Student: The target is the FpoC protein from Archaea, possibly just one domain of it: MAEISEKPTVEEISTLLRNKFSDKLKVTGTATRRVFVKVEKDAIHPVCEYIHNILSFEHATSIMGNDMKDHMEVIYHLSNYYSGVIIELTTDLPLDDLHVRSVSDIWGGGNWHERETHELFGIVFDGHPKLERLLTPDSYEFYPFRKSYKLRGQE

The starting minibinder is: DVYDDVDELIEQAKILIEEAKELKKENPKLAPYFQRKLNQLRGILKFFQDVKKSGGRSMSLKKKYIDYEVASDKLQLIAKQVKENQ

In silico complex, binder last:
């Protein structure tokens, strides 16, 4: 097993992620203290487990959606406050399947971010312990950050 | 260094707060969301102002710096999405 330094660099993190998840993950770029990563939706949870457990990213600082019109993105900002590095992890969801496995079992702070994102975009985080309490009839019909949504007018 | 520009961080945070206030005013259905962002940003601004006053450096500053960067990215993305939906 490769040894991981106590304060891995952006380059080390990128290499470790590529090697571990080669066909499920693409490092799309880096910057000073930033790693940009695209991950297949079905690999989100194991990638997030690795980032938390092995790379010591103890904080999910943000989880949000981004409506790209022909698909949805889910964007995660995963932070290592010791090194100052942020991994910006994105995954694409097809509009007819807005599901991704919750990471609230990995980061407790993800619980709130996933609930907020669900209310705003209608993304379902499977396995989230409290997501059903946000699915009121009015909430379900109003996802204010979706571009395709013209509920009171027409398509 | 990251701490050399605390005055610039204070000014940037003030600008971002004004942008969030305008977004809240323009989007009353989303006011609770933007109010939460405003509360977060004001806490971050106060922390930067306290660091400047005390001259201190700490691991807490690194955490707030990261929190600010992520809050800024998130607000910019949301502002773009709200604009595109109008």
């Amino acid at each position: 097993m490769a040894e991981i330094s106590e304060k891995p660099t952006v380059e080390e993190i990128s290499t470790l992620l590529r090697n571990k998840f080669s066909d499920k993950l693409k490092v799309t770029g880096t910057a000073t203290r930033r790693v940009f990563v695209k991950v297949e939706k079905d690999a989100i949870h194991p990638v997030c487990e690795y980032i938390h457990n092995i790379l010591s990213f103890e904080h999910a600082t943000s989880i949000m959606g981004n409506d790209m019109k022909d698909h949805m993105e889910v964007i995660y900002h995963l932070s290592n406050y010791y090194s100052g590095v942020i991994i910006e992890l994105t995954t694409d969801l097809p509009l007819d399947d807005l599901h991704v496995r919750s990471v609230s079992d990995i980061w407790g702070g993800g619980n709130w971010h996933e609930r907020e994102t669900h209310e705003l975009f209608g993304i379902v985080f499977d396995g989230h312990p409290k997501l059903e309490r946000l699915l009121t009839p009015d909430s379900y019909e109003f996802y204010p950050f979706r571009k395709s949504y013209k509920l009171r007018g027409q398509e | 260094d990251v701490y050399d520009d605390v005055d610039e961080l204070i000014e940037q945070a003030k600008i971002l707060i004004e942008e969030a206030k305008e977004l809240k005013k323009e989007n009353p259905k989303l006011a609770p969301y933007f109010q939460r962002k405003l509360n977060q940003l004001r806490g971050i601004l106060k922390f930067f102002q306290d660091v400047k006053k005390s001259g201190g450096r700490s691991m807490s500053l690194k955490k707030k710096y990261i929190d600010y960067e992520v809050a800024s990215d998130k607000l910019q993305l949301i502002a773009k999405q709200v604009k595109e939906n109008q």

Structures and outcomes alike are computed rather than measured, with each mutation's effect inferred from a structure prediction model's score for the interface.

The first design changes K to L at position 63, V to L at position 70 and N to V at position 85. What do the old residues touch?

Tutor: In the binder's third helix, K63 rests on target Y81, and V70 on target T61 and H77. Just beyond it, N85 hydrogen-bonds to the backbone of target P144. The design is inferior by the score, and the start remains the running best. No reliable pose emerges, so the cause is unclear, though valine cannot make asparagine's side-chain hydrogen bond.

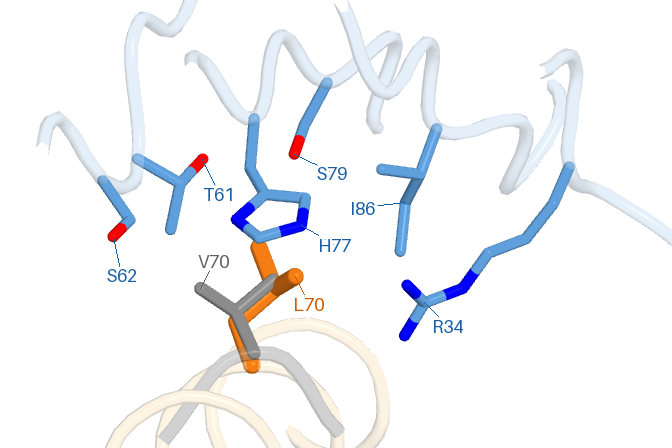
V to L at position 70 near target T61 and H77, with the old side chain gray, the new one orange and target residues blue. In every panel, a dashed line is a polar contact in that particular model; the text goes by what most predictions agree on, which may be fewer bonds.

Student: What about L to M at position 77 and I to V at position 78?

Tutor: Both lie against target M64, with L77 also touching N66 and I78 touching F145. The predicted effect is neutral, so neither is kept. Methionine trades target N66 for I75, while the shorter valine retains only F145. This patch seems to tolerate some reshuffling of hydrophobic side chains.

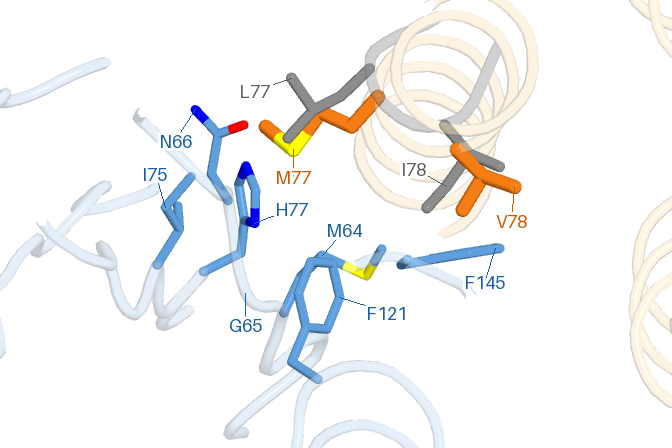
L to M at position 77 and I to V at position 78, with target M64, N66, I75 and F145.

Student: And D to R at position 73 with Q to L at position 81?

Tutor: Binder D73 forms a salt bridge with target R34 but sits near the negative E88. Binder Q81 hydrogen-bonds to target N66 and touches F121. The score is about level, and the start stays. Arginine pairs with target E88 instead, and leucine keeps only F121. Binder E69 loses its bridge to target R33, while binder N85 gains a backbone hydrogen bond to target K150. Gains and losses may cancel.

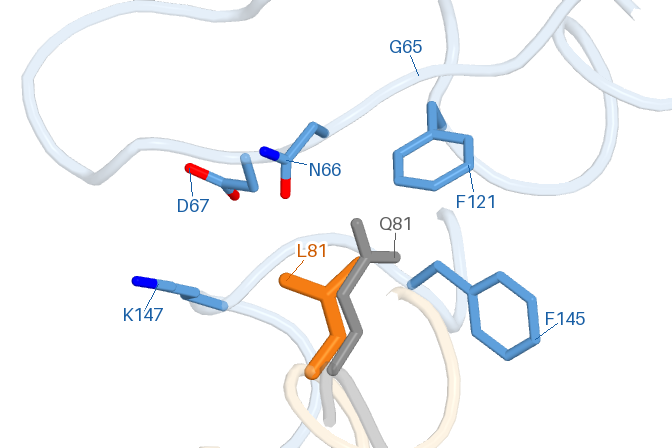
Q to L at position 81, with target N66 and F121.

Student: How about K to Y at position 63 and E to K at position 69?

Tutor: Binder K63 leans on target Y81, and E69 bridges to target R33. Predicted binding is essentially unchanged, and neither mutation is carried forward. Tyrosine still meets Y81, while lysine puts a positive charge near target R34. The contacts don't explain why that apparent repulsion is tolerated.

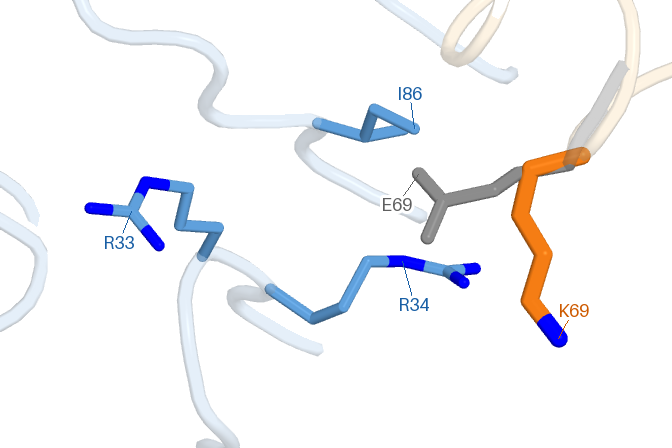
E to K at position 69, with target R33 and R34.

Student: What happens with P to K at position 32, F to L at position 48 and D to I at position 73?

Tutor: Binder P32 and F48, in the second helix, have no consistent target contact, while D73 pairs with target R34. This is expected to be a weaker binder, and it has no dependable pose. Isoleucine cannot form the salt bridge, but the other mutations could also disturb the binder's fold.

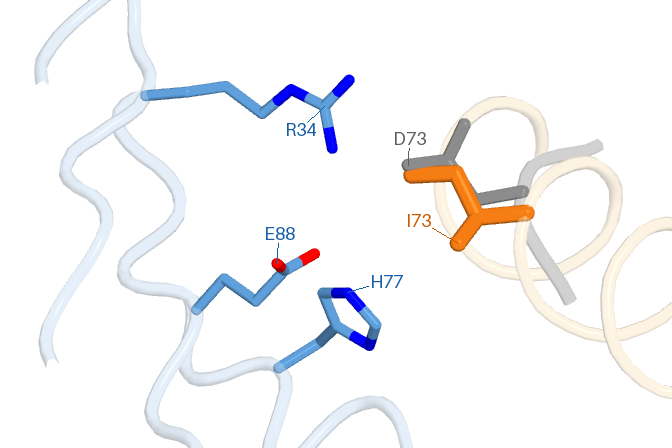
D to I at position 73, with target R34, H77 and E88.

Student: Suppose we take E to Y at position 69 and V to H at position 70?

Tutor: Binder E69 pairs with target R33, and V70 sits against strand residues T61 and H77. The predicted effect is strongly negative. With no trustworthy pose, I can only infer that bulky rings fit poorly where an acid and a compact side chain sit.

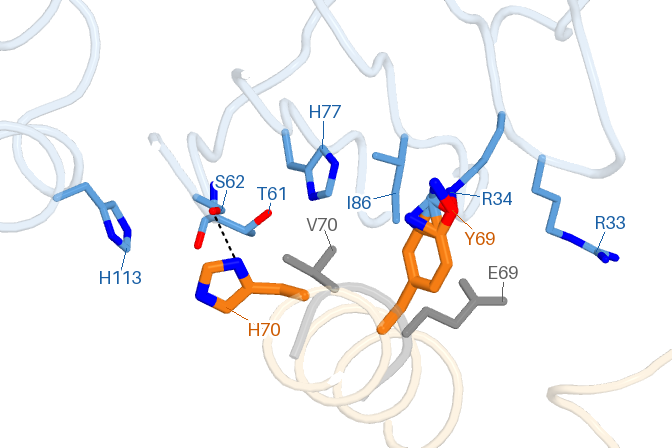
E to Y at position 69 and V to H at position 70, with target R33, T61 and H77.

Student: What of R to Q at position 36 and I to F at position 78?

Tutor: Binder R36, in the second helix, bridges to target E116, and I78 touches target M64 and F145. The design is neither superior nor inferior by the score, so the start stays. Glutamine rests on target W112, phenylalanine meets L120 and F145, and binder Y33 gains target T136. The R36 bridge looks replaceable.

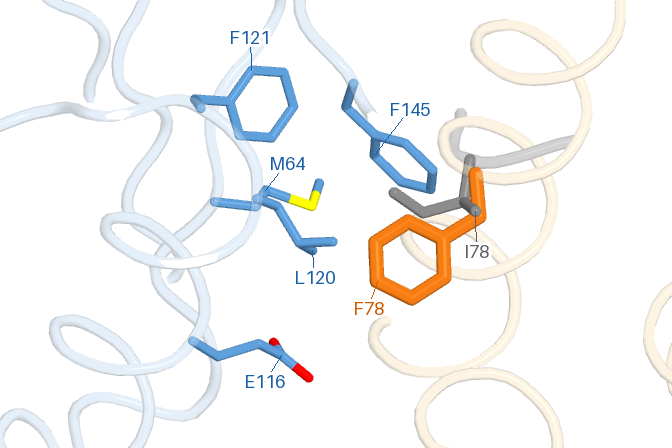
I to F at position 78, with target M64, L120 and F145.

Student: And G to N at position 56 with D to E at position 73?

Tutor: Binder G56 is in a loop with no lasting target contact, and D73 lies between target R34 and E88. This is expected to be a much stronger binder, and it becomes the running best. Glutamate keeps the R34 bridge and remains near E88, asparagine makes no lasting contact, and binder K62 no longer sits near the like-charged target K7. The longer acid may reach R34 more comfortably, or asparagine may alter the loop; neither mutation is isolated.

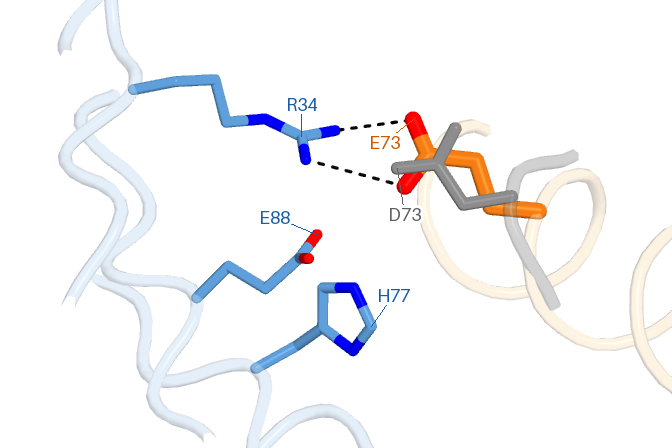
D to E at position 73, with target R34 and E88.

Student: How does Y to E at position 33 fare with L to I at position 77?

Tutor: Binder Y33 lies on the target helix at E116 and L120, and L77 on target M64 and N66. The predicted effect is negative, so both are dropped. Isoleucine keeps leucine's partners, but glutamate only grazes tyrosine's. Replacing a broad ring with an acid beside E116 is the likelier problem.

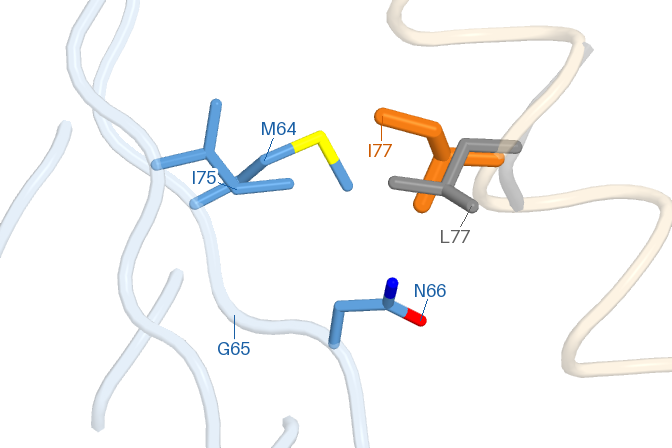
L to I at position 77, with target M64 and N66.

Student: What about M to L at position 59 and E to R at position 73?

Tutor: Binder M59, in the third helix, touches target Y82, and E73 pairs with target R34. By the score, this is inferior to the running best. Leucine merely brushes target Y81, and arginine again pairs with E88. Binder V70 gains target I86, but L77 loses target N66. Arginine's earlier level result was against aspartate, so glutamate may suit this spot better than either.

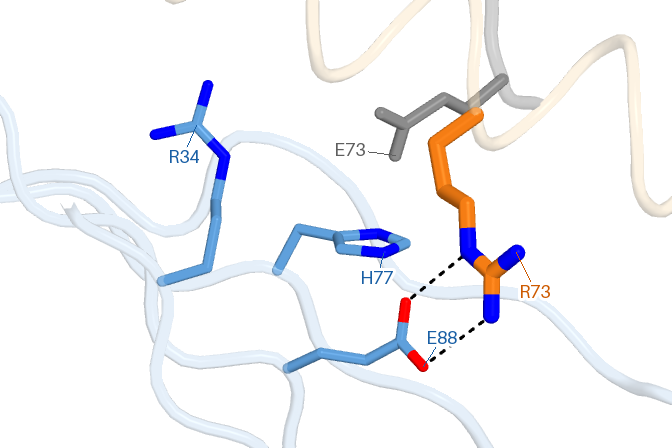
E to R at position 73, with target R34 and E88.

Student: And Y to D at position 65, V to N at position 70 and Q to Y at position 86?

Tutor: Binder Y65 grazes target R33, V70 sits on target T61, S62 and H77, and the terminal Q86 has no stable contact. A weaker binder is expected. The pose changes: asparagine now touches target E116 and L120 and hydrogen-bonds to E119, while the other new residues find no stable partner. Valine may help seat the helix on the strands.

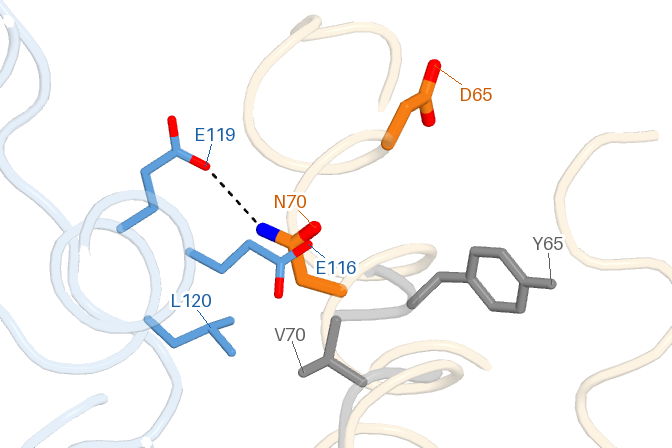
V to N at position 70 and Y to D at position 65, with target E116, E119 and L120 and the old binder laid onto the new pose.

Student: What comes of E to L at position 26, M to F at position 59 and N to R at position 85?

Tutor: Binder E26, in the first helix, has no regular partner, M59 touches target Y82, and N85 bonds to the backbone of target P144. The predicted effect is negligible, so none is kept. Leucine finds no partner, phenylalanine meets target Y81 and Y82, and arginine keeps the hydrogen bond while adding F145. Extra contacts need not raise the score.

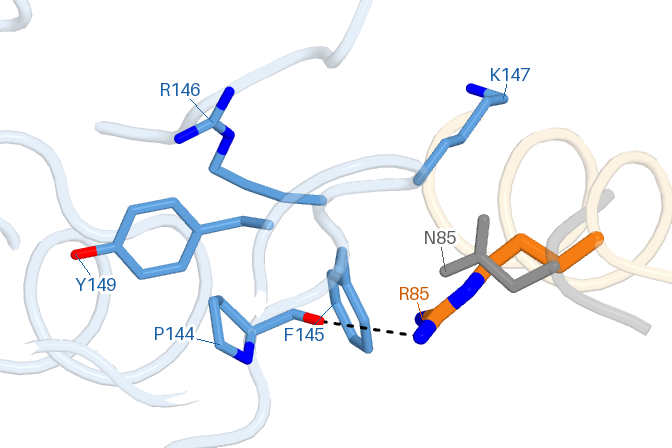
N to R at position 85, with target P144 and F145.

Student: How about P to V at position 32, E to K at position 69 and V to K at position 82?

Tutor: Binder P32 has no consistent contact, E69 now bridges to target R33 and R34, and V82 touches target F145. The design is inferior by the score. Valine skims target L135, K82 keeps F145, and K69 faces the positive R34, while binder D1 picks up target R33. Since this reversal at 69 is tolerated in the earlier design, it may cost more with both bridges to lose, or the other mutations may be responsible.

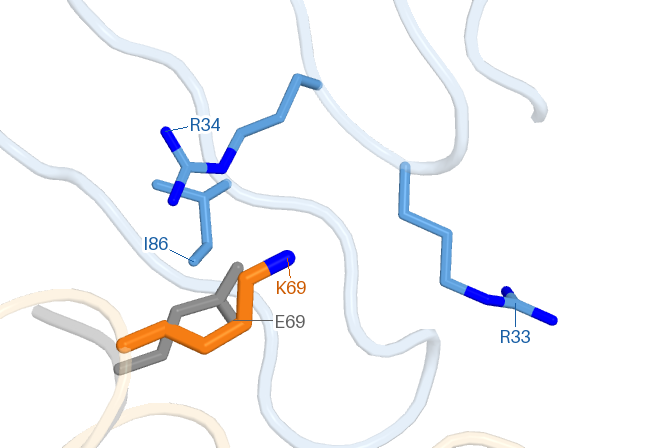
E to K at position 69, with target R33 and R34.

Student: And K to Y at positions 37 and 74?

Tutor: These binder lysines, on the second and third helices, both bridge to target E116, and K74 also lies along M64. A much weaker binder is expected. Y37 has no steady partner, and Y74 keeps only M64. Losing both positive charges around E116 is the likely cause.

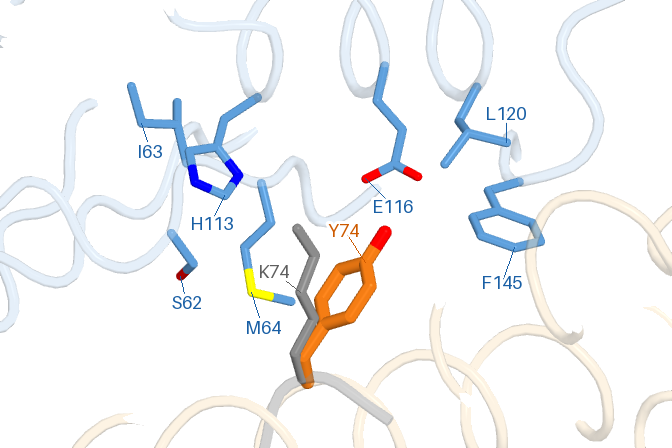
K to Y at position 74, with target M64 and E116.

Student: What about K to Q at position 29, K to M at position 63 and E to Q at position 73?

Tutor: Binder loop residue K29 brushes target Y140, K63 rests on target Y81, and E73 bridges to target R34. The predicted effect is negative. Q29 loses its contact, methionine keeps Y81, and Q73 hydrogen-bonds to R34. Binder D1 gains a bridge to target R33, but K62 loses its bond to the backbone of target Y82. Glutamine has nearly glutamate's shape, which suggests the charge matters, though the other mutations may contribute.

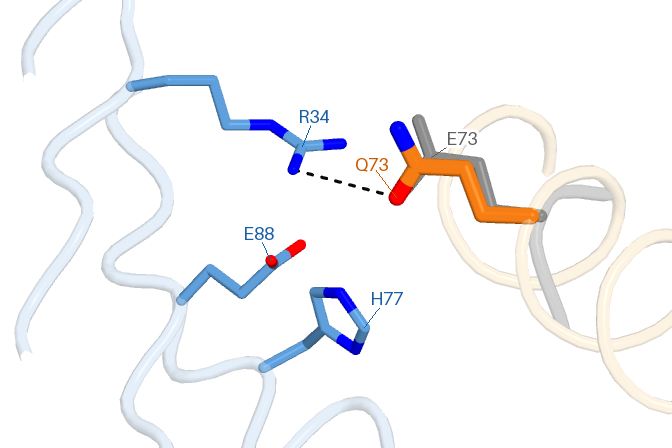
E to Q at position 73, with target R34 and E88.

Student: And L to M at position 23, R to S at position 36 and L to A at position 61?

Tutor: Binder L23 and L61, in the first and third helices, have no lasting target contact, while R36 bridges to target E116. This design is superior by the score and becomes the running best. Serine grazes target L135, and the other new residues stay off the interface. Binder Y33 gains a hydrogen bond to E116, K29 a backbone bond to target Y140, and V2 a contact with target R33. Binder I66 loses target G84, and Q81 its bond to target N66. The smaller serine may let its neighbours settle, but the credit cannot be assigned.

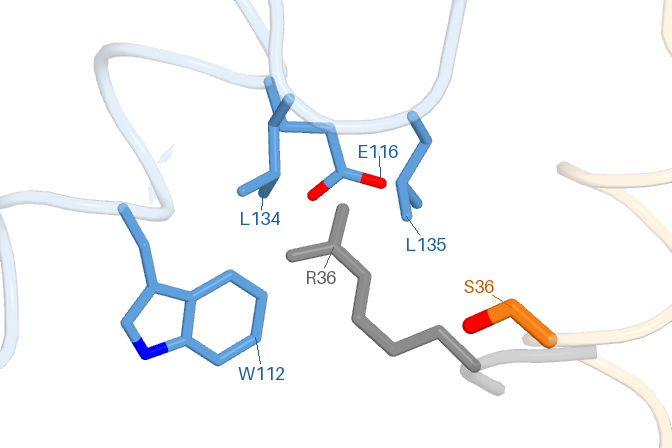
R to S at position 36, with target W112, E116 and L135.

Student: What happens with N to K at position 39, E to T at position 73 and K to M at position 74?

Tutor: Binder N39 has no regular partner, and E73 pairs with target R34. K74 touches target M64, hydrogen-bonds to H113 and bridges to E116. The design is far inferior by the score. Lysine finds no partner, threonine barely reaches target R34 and H77, and methionine lies on S62, M64 and H77. Binder L30 gains target F145, while L77 loses M64. Hydrophobic contact apparently cannot make up for the lost salt bridges.

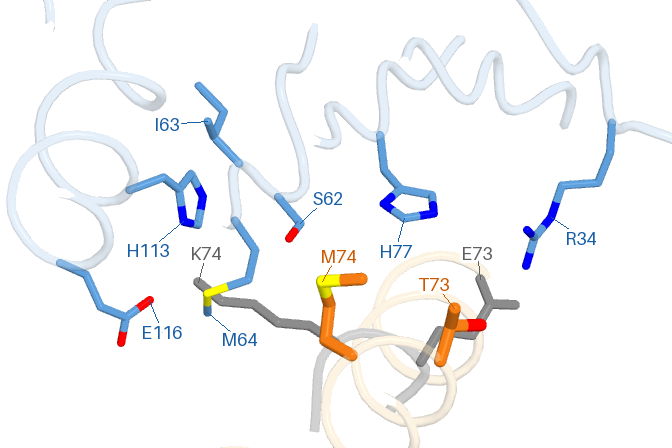
E to T at position 73 and K to M at position 74, with target R34, M64, H113 and E116.

Student: And N to L at position 27 with S to V at position 72?

Tutor: Binder loop residue N27 brushes target L151 and R152, while S72, in the third helix, has no stable contact. The predicted effect is positive, making this the running best. Leucine packs against L151, and valine stays off the interface. Binder E26 now touches and bridges to target R152, and V82 gains a backbone hydrogen bond to it. The leucine pairing plausibly steadies the target's tail, though valine may contribute too.

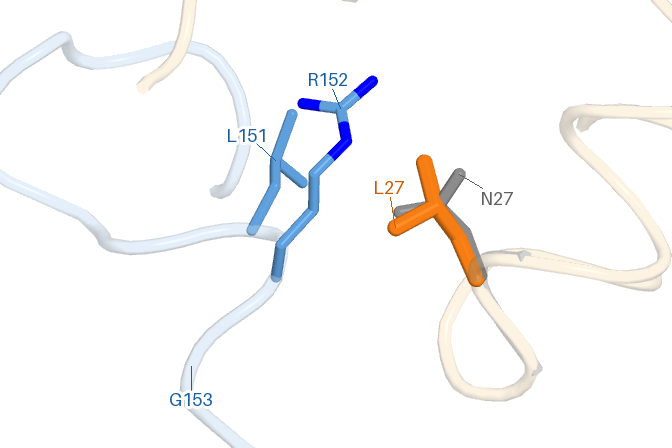
N to L at position 27, with target L151 and R152.

Student: Which design is best overall?

Tutor: That last one, which is far superior to the start by the score and has a confidently predicted interface. It carries M23, L27, S36, N56, A61, V72 and E73: DVYDDVDELIEQAKILIEEAKEMKKELPKLAPYFQSKLNQLRGILKFFQDVKKSGNRSMSAKKKYIDYEVAVEKLQLIAKQVKENQ

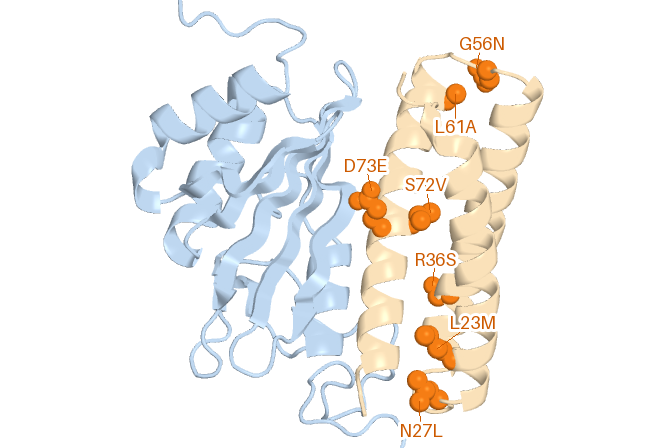
The final complex, with the target pale blue, the binder pale orange and side chains that differ from the start as orange spheres.

Student: So what does this target want from a binder?

Tutor: Because the mutations come in groups, the lessons are inferences. The predictions favor a third helix with glutamates at 69 and 73 facing target R33 and R34, and lysine at 74 facing target H113 and E116, backed by K37 from the second helix. They favor a compact valine at 70 on the strands, hydrophobic residues at 66, 78 and 82 against target Y81, M64 and F145, and tyrosine at 33 on target E116 and L120. At the target's tail, they favor leucine at 27 against L151, glutamate at 26 beside R152, and a hydrogen-bonding side chain at 85. Position 36 needs no positive charge.

They disfavor bulkier or polar replacements at 70, an acid at 33, giving up the glutamate at 73, and trading the lysines around target E116 for uncharged side chains.